Substitutions in a minibinder against an isochorismatase family hydrolase

The target was a cysteine hydrolase of the isochorismatase family from Micrococcaceae, possibly one domain of the full protein.

Target sequence: MNRLDAAKAAIVVVDIQNDFCHSDGYQGMRGKDVARVQAAVGRLEPFIQEARDLGVPVIFMQNLHDPQSDTEEWRARHLEPRDSQSCLPGTWGAEFYMLEPQPRDHVLPKARYSAFVNTGLEELLRSLGRSSVFFCGAATSICVETSLRDATCLDFLVTLVDDCCGDYSETAHNNTVCSVAGGFGAVTASRDVLEGFLVSASPVSAAG

Starting binder, 67 residues: GRSSSSSEERRRELERMFEEAQERLKRLIEEDKSSGGRSSGEDRAEAEALRKQLIRLIKALRAELAR

This is the structural model for those sequences.
């Protein structure tokens, strides 16, 4: 199995939205250090554009807080109560940060940490024939890691695209890197991913 | 016809060039992994320049073949 086969690859961009990434969004206003996330987005934008040019599908996960889907357990998961919520539908906080999905990209809403929980992501990946999944986004140790772990358990090959993931703590990011490399998949820089895609890319479109 | 045959010859030539460029890029990637990046600064700059050239060539050939 070639993990870097462009014909079998898909990119999942997790939760790159104003409430998680922008200094004036939910996390920035709570005092989280968004600089690492913002830097990762700067590297992520050209990465996904080059991947698109090679025919690799790009799937954006959009966190949307749906009050009707909240359970008491979900609301209580934090040790300290929170009176405000991120990514409310229709708000600037829920909009993508610095990235804009292209017409050929896919956008899937999610209401939990994992990109697979009640989103249709597994079905989409299988319908596209994609068995090697590349995870980007924020936060590395929460939504990205949860999604990646689920993908491994669903029999996908997984790669954490290290420099295109960001967290509010460098330690938290590095813990995910160690966990992924230790048992879930590969950790690879975006440049190396693109080179692998180029080496494996078809000289012509398979659409013919 | 003859023009159809000439067009097929050009396309086959482009495909060979594309595959050769891919193979050479693959070798550079493998060589970099094997050396652990211990090449001289001048050798590393030359290898990096060749990498970029091969990447541009592969992209250009792919675009031409897609026409």
């Amino acid at each position: 199995m070639n993990r870097l086969d462009a014909a079998k690859a898909a990119i999942v961009v997790v939760d790159i939205q104003n409430d998680f990434c922008h200094s004036d969004g939910y996390q920035g206003m709570r005092g989280k250090d968004v600089a690492r996330v913002q830097a990762a987005v700067g590297r992520l934008e050209p990465f996904i554009q080059e991947a698109r040019d090679l025919g690799v599908p790009v799937i954006f996960m959009q966190n949307l807080h749906d009050p009707q889907s909240d359970t008491e357990e979900w609301r209580a998961r934090h040790l300290e109560p929170r009176d405000s919520q991120s990514c409310l539908p229709g708000t600037w906080g829920a909009e993508f940060y610095m990235l804009e999905p292209q017409p050929r990209d896919h956008v899937l809403p999610k209401a939990r940490y994992s990109a697979f929980v009640n989103t249709g992501l597994e079905e989409l990946l299988r319908s596209l024939g994609r068995s090697s999944v590349f995870f980007c986004g924020a936060a590395t140790s929460i939504c990205v890691e949860t999604s990646l772990r689920d993908a491994t358990c669903l029999d996908f090959l997984v790669t954490l695209v290290d420099d295109c993931c960001g967290d509010y703590s460098e330690t938290a990011h590095n813990n995910t890197v160690c966990s992924v490399a230790g048992g879930f998949g590969a950790v690879t820089a975006s440049r190396d991913v693109l080179e692998g895609f180029l080496v494996s890319a078809s000289p012509v479109s398979a659409a013919g | 016809g003859r023009s159809s045959s000439s067009s097929e010859e050009r396309r086959r030539e482009l495909e060979r060039m594309f595959e050769e460029a891919q193979e050479r890029l693959k070798r550079l990637i493998e060589e970099d992994k094997s050396s652990g990046g211990r090449s001289s600064g001048e050798d590393r700059a030359e290898a990096e320049a060749l990498r970029k050239q091969l990447i541009r060539l592969i992209k250009a050939l792919r675009a031409e073949l897609a026409r």

The site lay mainly on the target's helical C-terminal stretch, where charged residues (Arg191, Asp192, Glu195) preceded nonpolar ones (Leu198, Val199, Pro203), and extended to a helix bearing Glu50, Asp53 and Leu54. The binder faced it with two helices. All structures and binding outcomes were computational estimates, and none was measured. Each variant was compared with the reference, the best design up to that point, beginning with the starting binder.

1. Predicted binding after K26S, R51E and I58K was sharply reduced. In the binder, Lys26 had rested against target Val199, Arg51 had paired with target Glu195, and Ile58 had covered target Leu198. The variant could not be placed reliably. Reversing a paired charge and putting lysine at a nonpolar contact were both plausible causes.

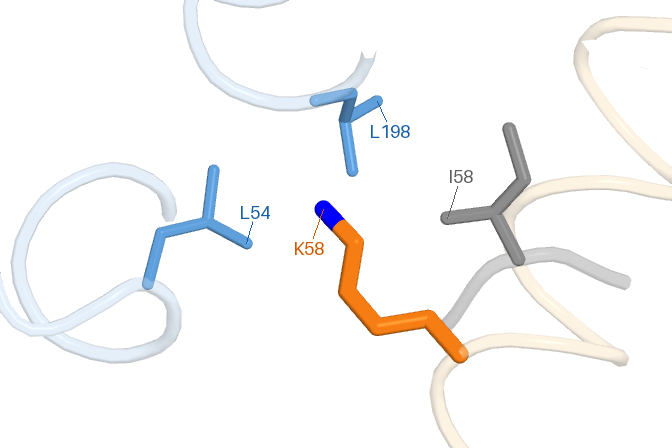
I58K near target Leu54 and Leu198, with the variant overlaid on the earlier pose (old side chain gray, new orange, target residues blue). In every panel, a dashed line is a polar contact in that particular model; the description keeps to bonds found in a majority of the models.

2. L65M was an upgrade to predicted binding and became the reference. Leu65, on the second helix, had contacted target Pro203, whereas methionine only grazed target Ala207. The pose shifted: binder Glu15 and Leu25 gained contacts with target Pro203 and Leu198, while binder Glu48 and Arg51 lost their salt bridges to target Arg191 and Glu195. The benefit probably came from this repositioning.

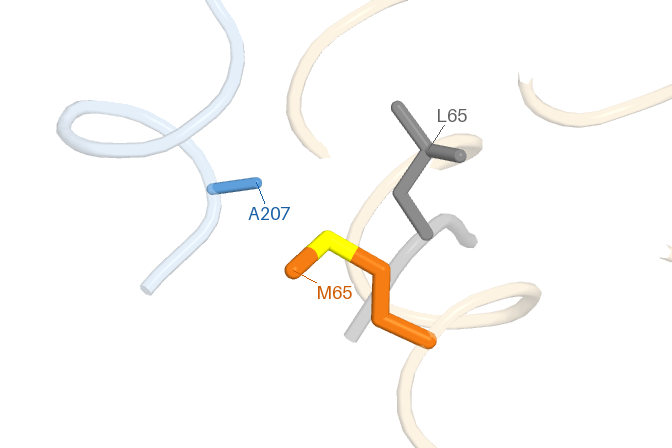
L65M beside target Ala207, with the old binder overlaid on the new pose.

3. Predicted affinity following E15Q turned out essentially unchanged, and the reference was kept. Glutamate, on the first helix, had lain against target Pro203, but glutamine made no lasting contact. Neither the charge nor that contact appeared to contribute much.

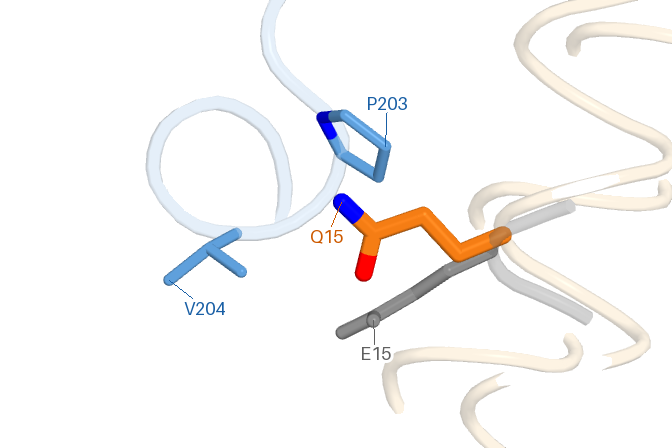
E15Q near target Pro203 and Val204.

4. In silico, the Q22K variant's affinity declined relative to the reference. Gln22, on the first helix, had hydrogen-bonded to the backbone of target Leu198 and Ala201. Lysine lay against target Leu198 and Val199 but kept only the bond to Ala201. The glutamine amide, which both donates and accepts hydrogen bonds, probably fitted this exposed backbone better.

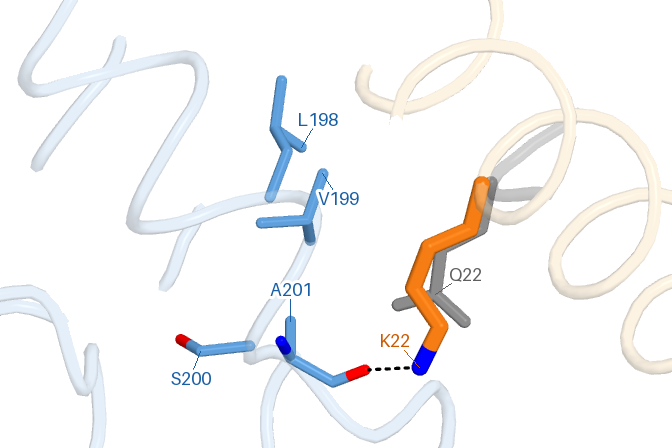
Q22K beside target Leu198, Val199, Ser200 and Ala201.

5. With E15M, I29T and R62N, predicted binding moved steeply downward. Binder Glu15 and Ile29 had contacted target Pro203 and Glu195, and binder Arg62 had hydrogen-bonded to the backbone of target Asp53, Ala206 and Ala207. No dependable pose emerged. Asparagine was probably too short to link those two target segments, although its effect was not isolated.

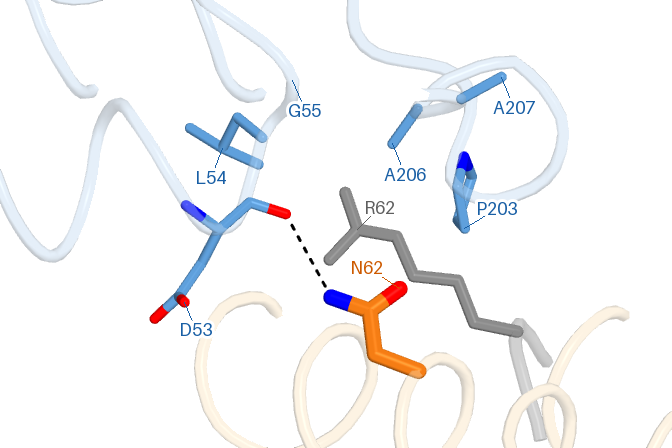
R62N with target Asp53, Leu54, Ala206 and Ala207.

6. The variant carrying F18H, I55H and I58A was predicted to bind far more loosely than the reference. Binder Phe18 had met target Pro203, binder Ile55 target Asp53 and Leu54, and binder Ile58 target Ala206. Making all three more polar or smaller presumably removed too much nonpolar surface, and the complex could not be modelled with confidence.

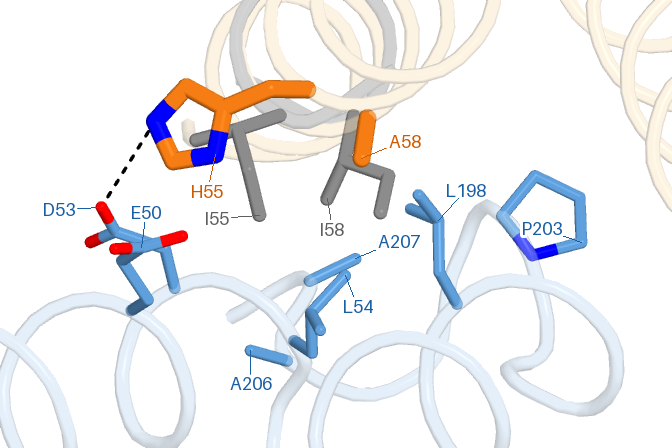
I55H and I58A near target Asp53, Leu54, Leu198 and Ala206.

7. Predicted binding after E42R, A45E and I55V was reduced. Binder positions 42 and 45 had no stable target contact before or after. Valine, one carbon shorter than Ile55, only brushed target Glu50, Asp53 and Leu198, and binder Arg51 lost a salt bridge to target Glu50. A looser fit at position 55 was the likeliest cause, though the charge changes may have contributed.

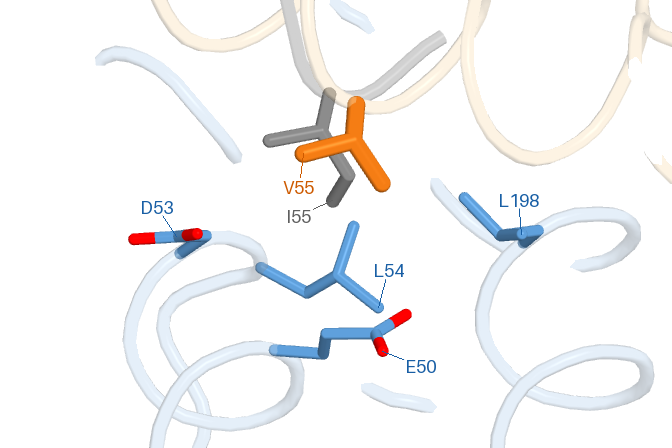
I55V among target Glu50, Asp53, Leu54 and Leu198.

8. I55R alone was a downgrade to predicted binding. Arginine gave up isoleucine's contacts with target Asp53 and Leu54 for a salt bridge to target Glu50. Binder Arg51 switched from that glutamate to target Glu195 and lost contact with target Leu194. The new charge pair apparently could not compensate for the close fit of isoleucine.

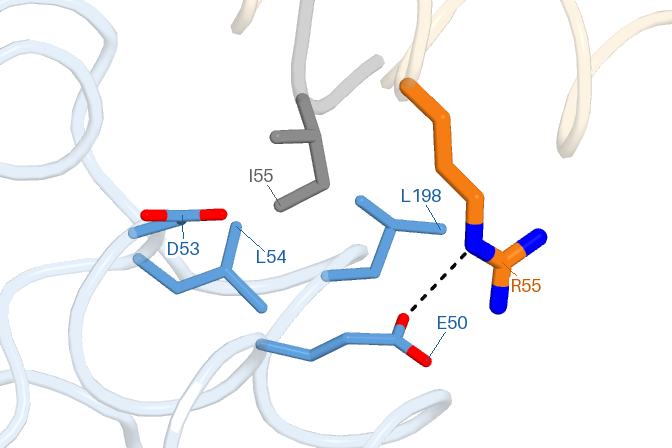
I55R among target Glu50, Asp53, Leu54 and Leu198.

9. Predicted affinity following I29V, E31K, E48D and A63V turned out higher, and all four substitutions entered the reference. Val29 kept isoleucine's contact with target Glu195, while binder positions 31 and 63 stayed clear of the target. Glu48 had skimmed target Arg191, and its aspartate replacement sat near the like charge of target Glu195. These contacts did not explain the gain.

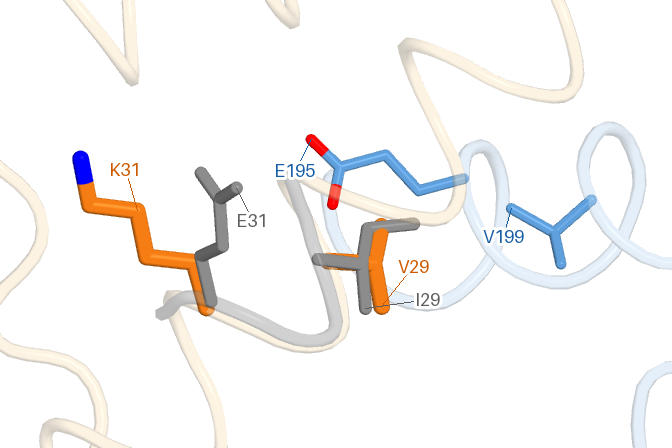
I29V and E31K with target Glu195 and Val199.

10. In silico, the affinity of the variant with E15Q, R44F, I58K and K59E fell far below that of the reference, and its pose was unreliable. E15Q had been neutral earlier, which pointed to the second helix. There the substitutions removed the salt bridges from Arg44 to target Glu195 and from Lys59 to target Asp53, and put a charge where Ile58 had met target Ala206.

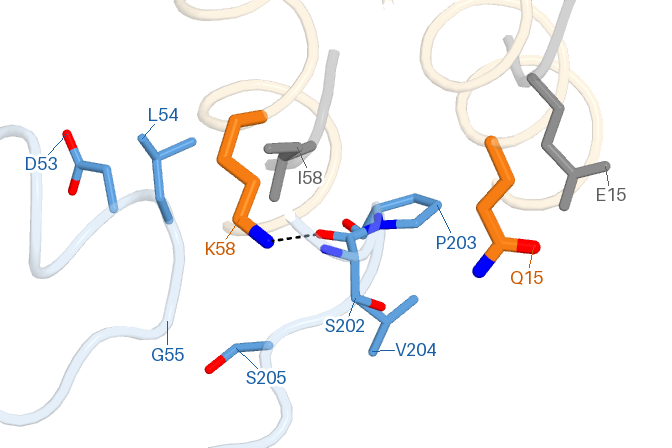
I58K and E15Q near target Asp53, Leu54, Pro203 and Val204.

11. F18E, R44Y and I55H sent predicted binding sharply downward, leaving no credible pose. Glutamate replaced the ring lying against target Pro203, tyrosine lacked the charge to pair with target Glu195, and histidine replaced the isoleucine contacting target Glu50 and Asp53. Any of the three could have contributed.

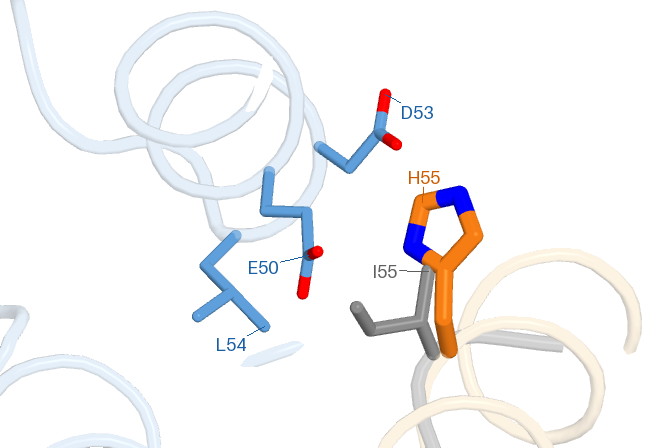
I55H near target Glu50, Asp53 and Leu54, with the variant overlaid on the earlier pose.

12. The variant with K26T, A47R and L61I was predicted to bind more tightly and became the reference. Ala47, on the second helix, had scarcely reached target Glu195, whereas arginine formed salt bridges with both target Asp192 and Glu195. Thr26 preserved the contact with target Val199, and Ile61 sat more firmly against target Ala207 than leucine had. Charge complementarity was a plausible source of the gain, but no substitution was tested separately.

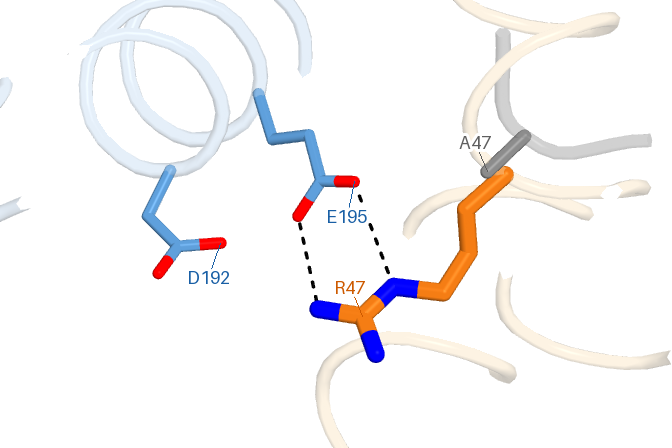
A47R beside target Asp192 and Glu195.

13. Predicted binding after E15I, K52H and I61L was improved, and all three were carried forward. Ile15 lay against target Val204, where glutamate had contacted target Pro203. The restored Leu61 reached target Pro203 and Val204 as well as Ala207. His52 lightly touched target Glu50, where lysine had made no lasting contact. Broader coverage of the target's nonpolar C-terminal residues probably helped.

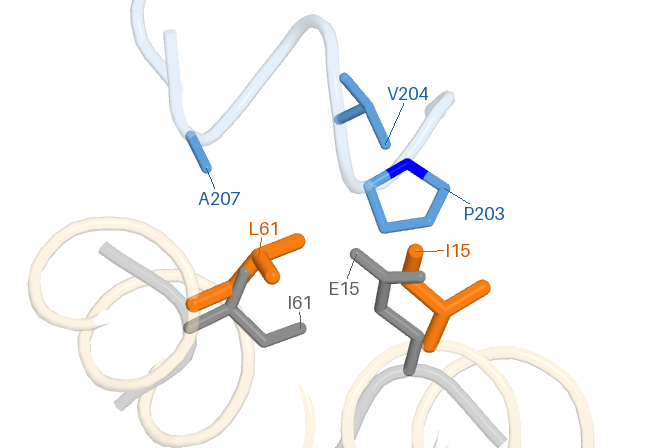
I61L and E15I with target Pro203, Val204 and Ala207.

14. F18I, R47S and I58Q together were a severe downgrade to predicted binding, and no trustworthy pose was obtained. The binder lost its aromatic ring at target Pro203 and the salt bridges from position 47 to target Asp192 and Glu195. It also acquired a polar amide where Ile58 had covered target Ala206 and Ala207. The separate effects could not be resolved.

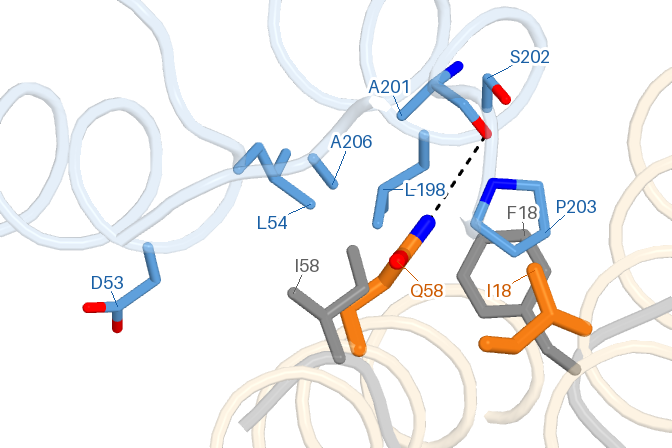
I58Q and F18I near target Leu54, Leu198, Pro203 and Ala206.

15. Predicted affinity following Q22R, T26K and R44D turned out lower. Like lysine before it, Arg22 hydrogen-bonded only to the backbone of target Ala201, losing glutamine's bonds to target Leu198 and Val199. Asp44 forfeited arginine's salt bridges to target Asp192 and Glu195. Lys26 still contacted target Val199 and had been present in earlier references, making it the least likely cause.

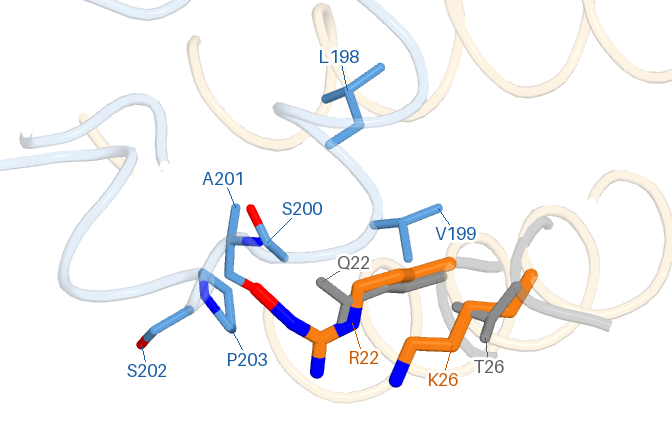
Q22R and T26K beside target Leu198, Val199 and Ala201.

16. In silico, the E19R variant's affinity was on par with the reference, which was retained. Glu19, on the first helix, had made no stable target contact, and arginine only grazed target Pro203. This peripheral position seemed to tolerate either charge.

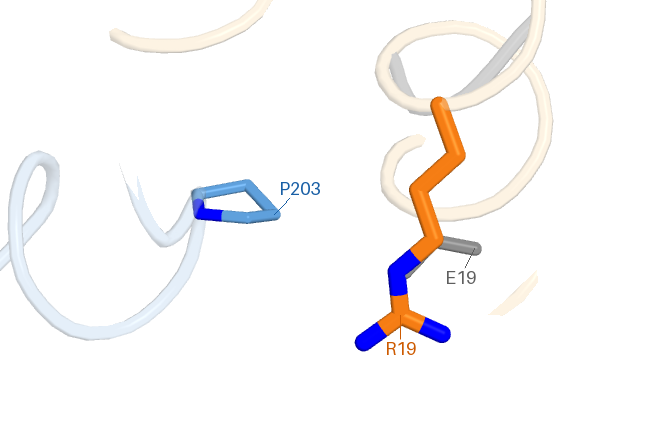
E19R near target Pro203.

17. With F18Y, L54H, L61K and R62P, predicted binding dropped steeply, and the binder could not be positioned reliably. Polar groups were introduced where binder Phe18 had met target Pro203, binder Leu54 target Leu198, and binder Leu61 target Pro203, Val204 and Ala207. Proline removed the hydrogen bonds from Arg62 to the target backbone and may also have distorted the second helix.

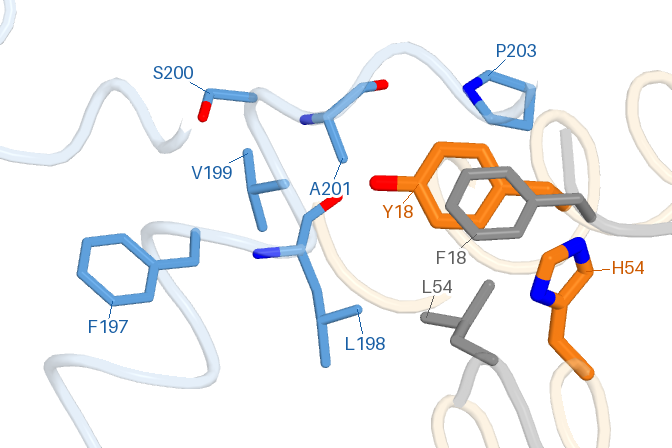
F18Y and L54H near target Leu198, Val199 and Pro203, with the variant overlaid on the earlier pose.

The best design was variant 13, which had a confidently modelled interface and far better predicted binding than the starting binder. It carried E15I, K26T, I29V, E31K, A47R, E48D, K52H, A63V and L65M.

Final sequence: GRSSSSSEERRRELIRMFEEAQERLTRLVEKDKSSGGRSSGEDRAERDALRHQLIRLIKALRVEMAR

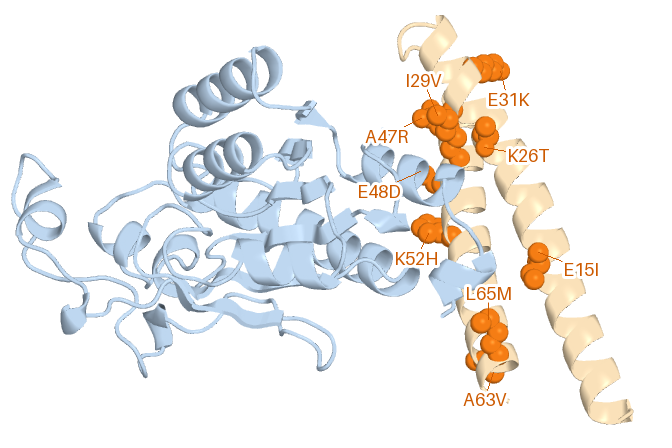
The final complex, with the target in pale blue, the binder in pale orange and side chains differing from the start as orange spheres.

The predictions favored nonpolar binder side chains over the target's C-terminal stretch: Ile15, Phe18, Ile58 and Leu61 around target Pro203, Val204, Ala206 and Ala207, with binder Leu54 against target Leu198. Every variant that altered Phe18 or Ile58 fared far worse, although always with other substitutions present. Single substitutions supported glutamine over lysine at binder position 22, isoleucine over arginine at 55, and methionine over leucine at 65.

At the target's acidic residues, the predictions favored long, positively charged binder side chains: Arg44 and Arg47 for target Asp192 and Glu195, Arg51 for target Glu50, and Lys59 for target Asp53, with binder Arg62 bonding to the target backbone. They argued against removing or reversing these charges, against shrinking the central nonpolar side chains or making them polar, and against trading a close fit or backbone hydrogen bonds for an extra charge.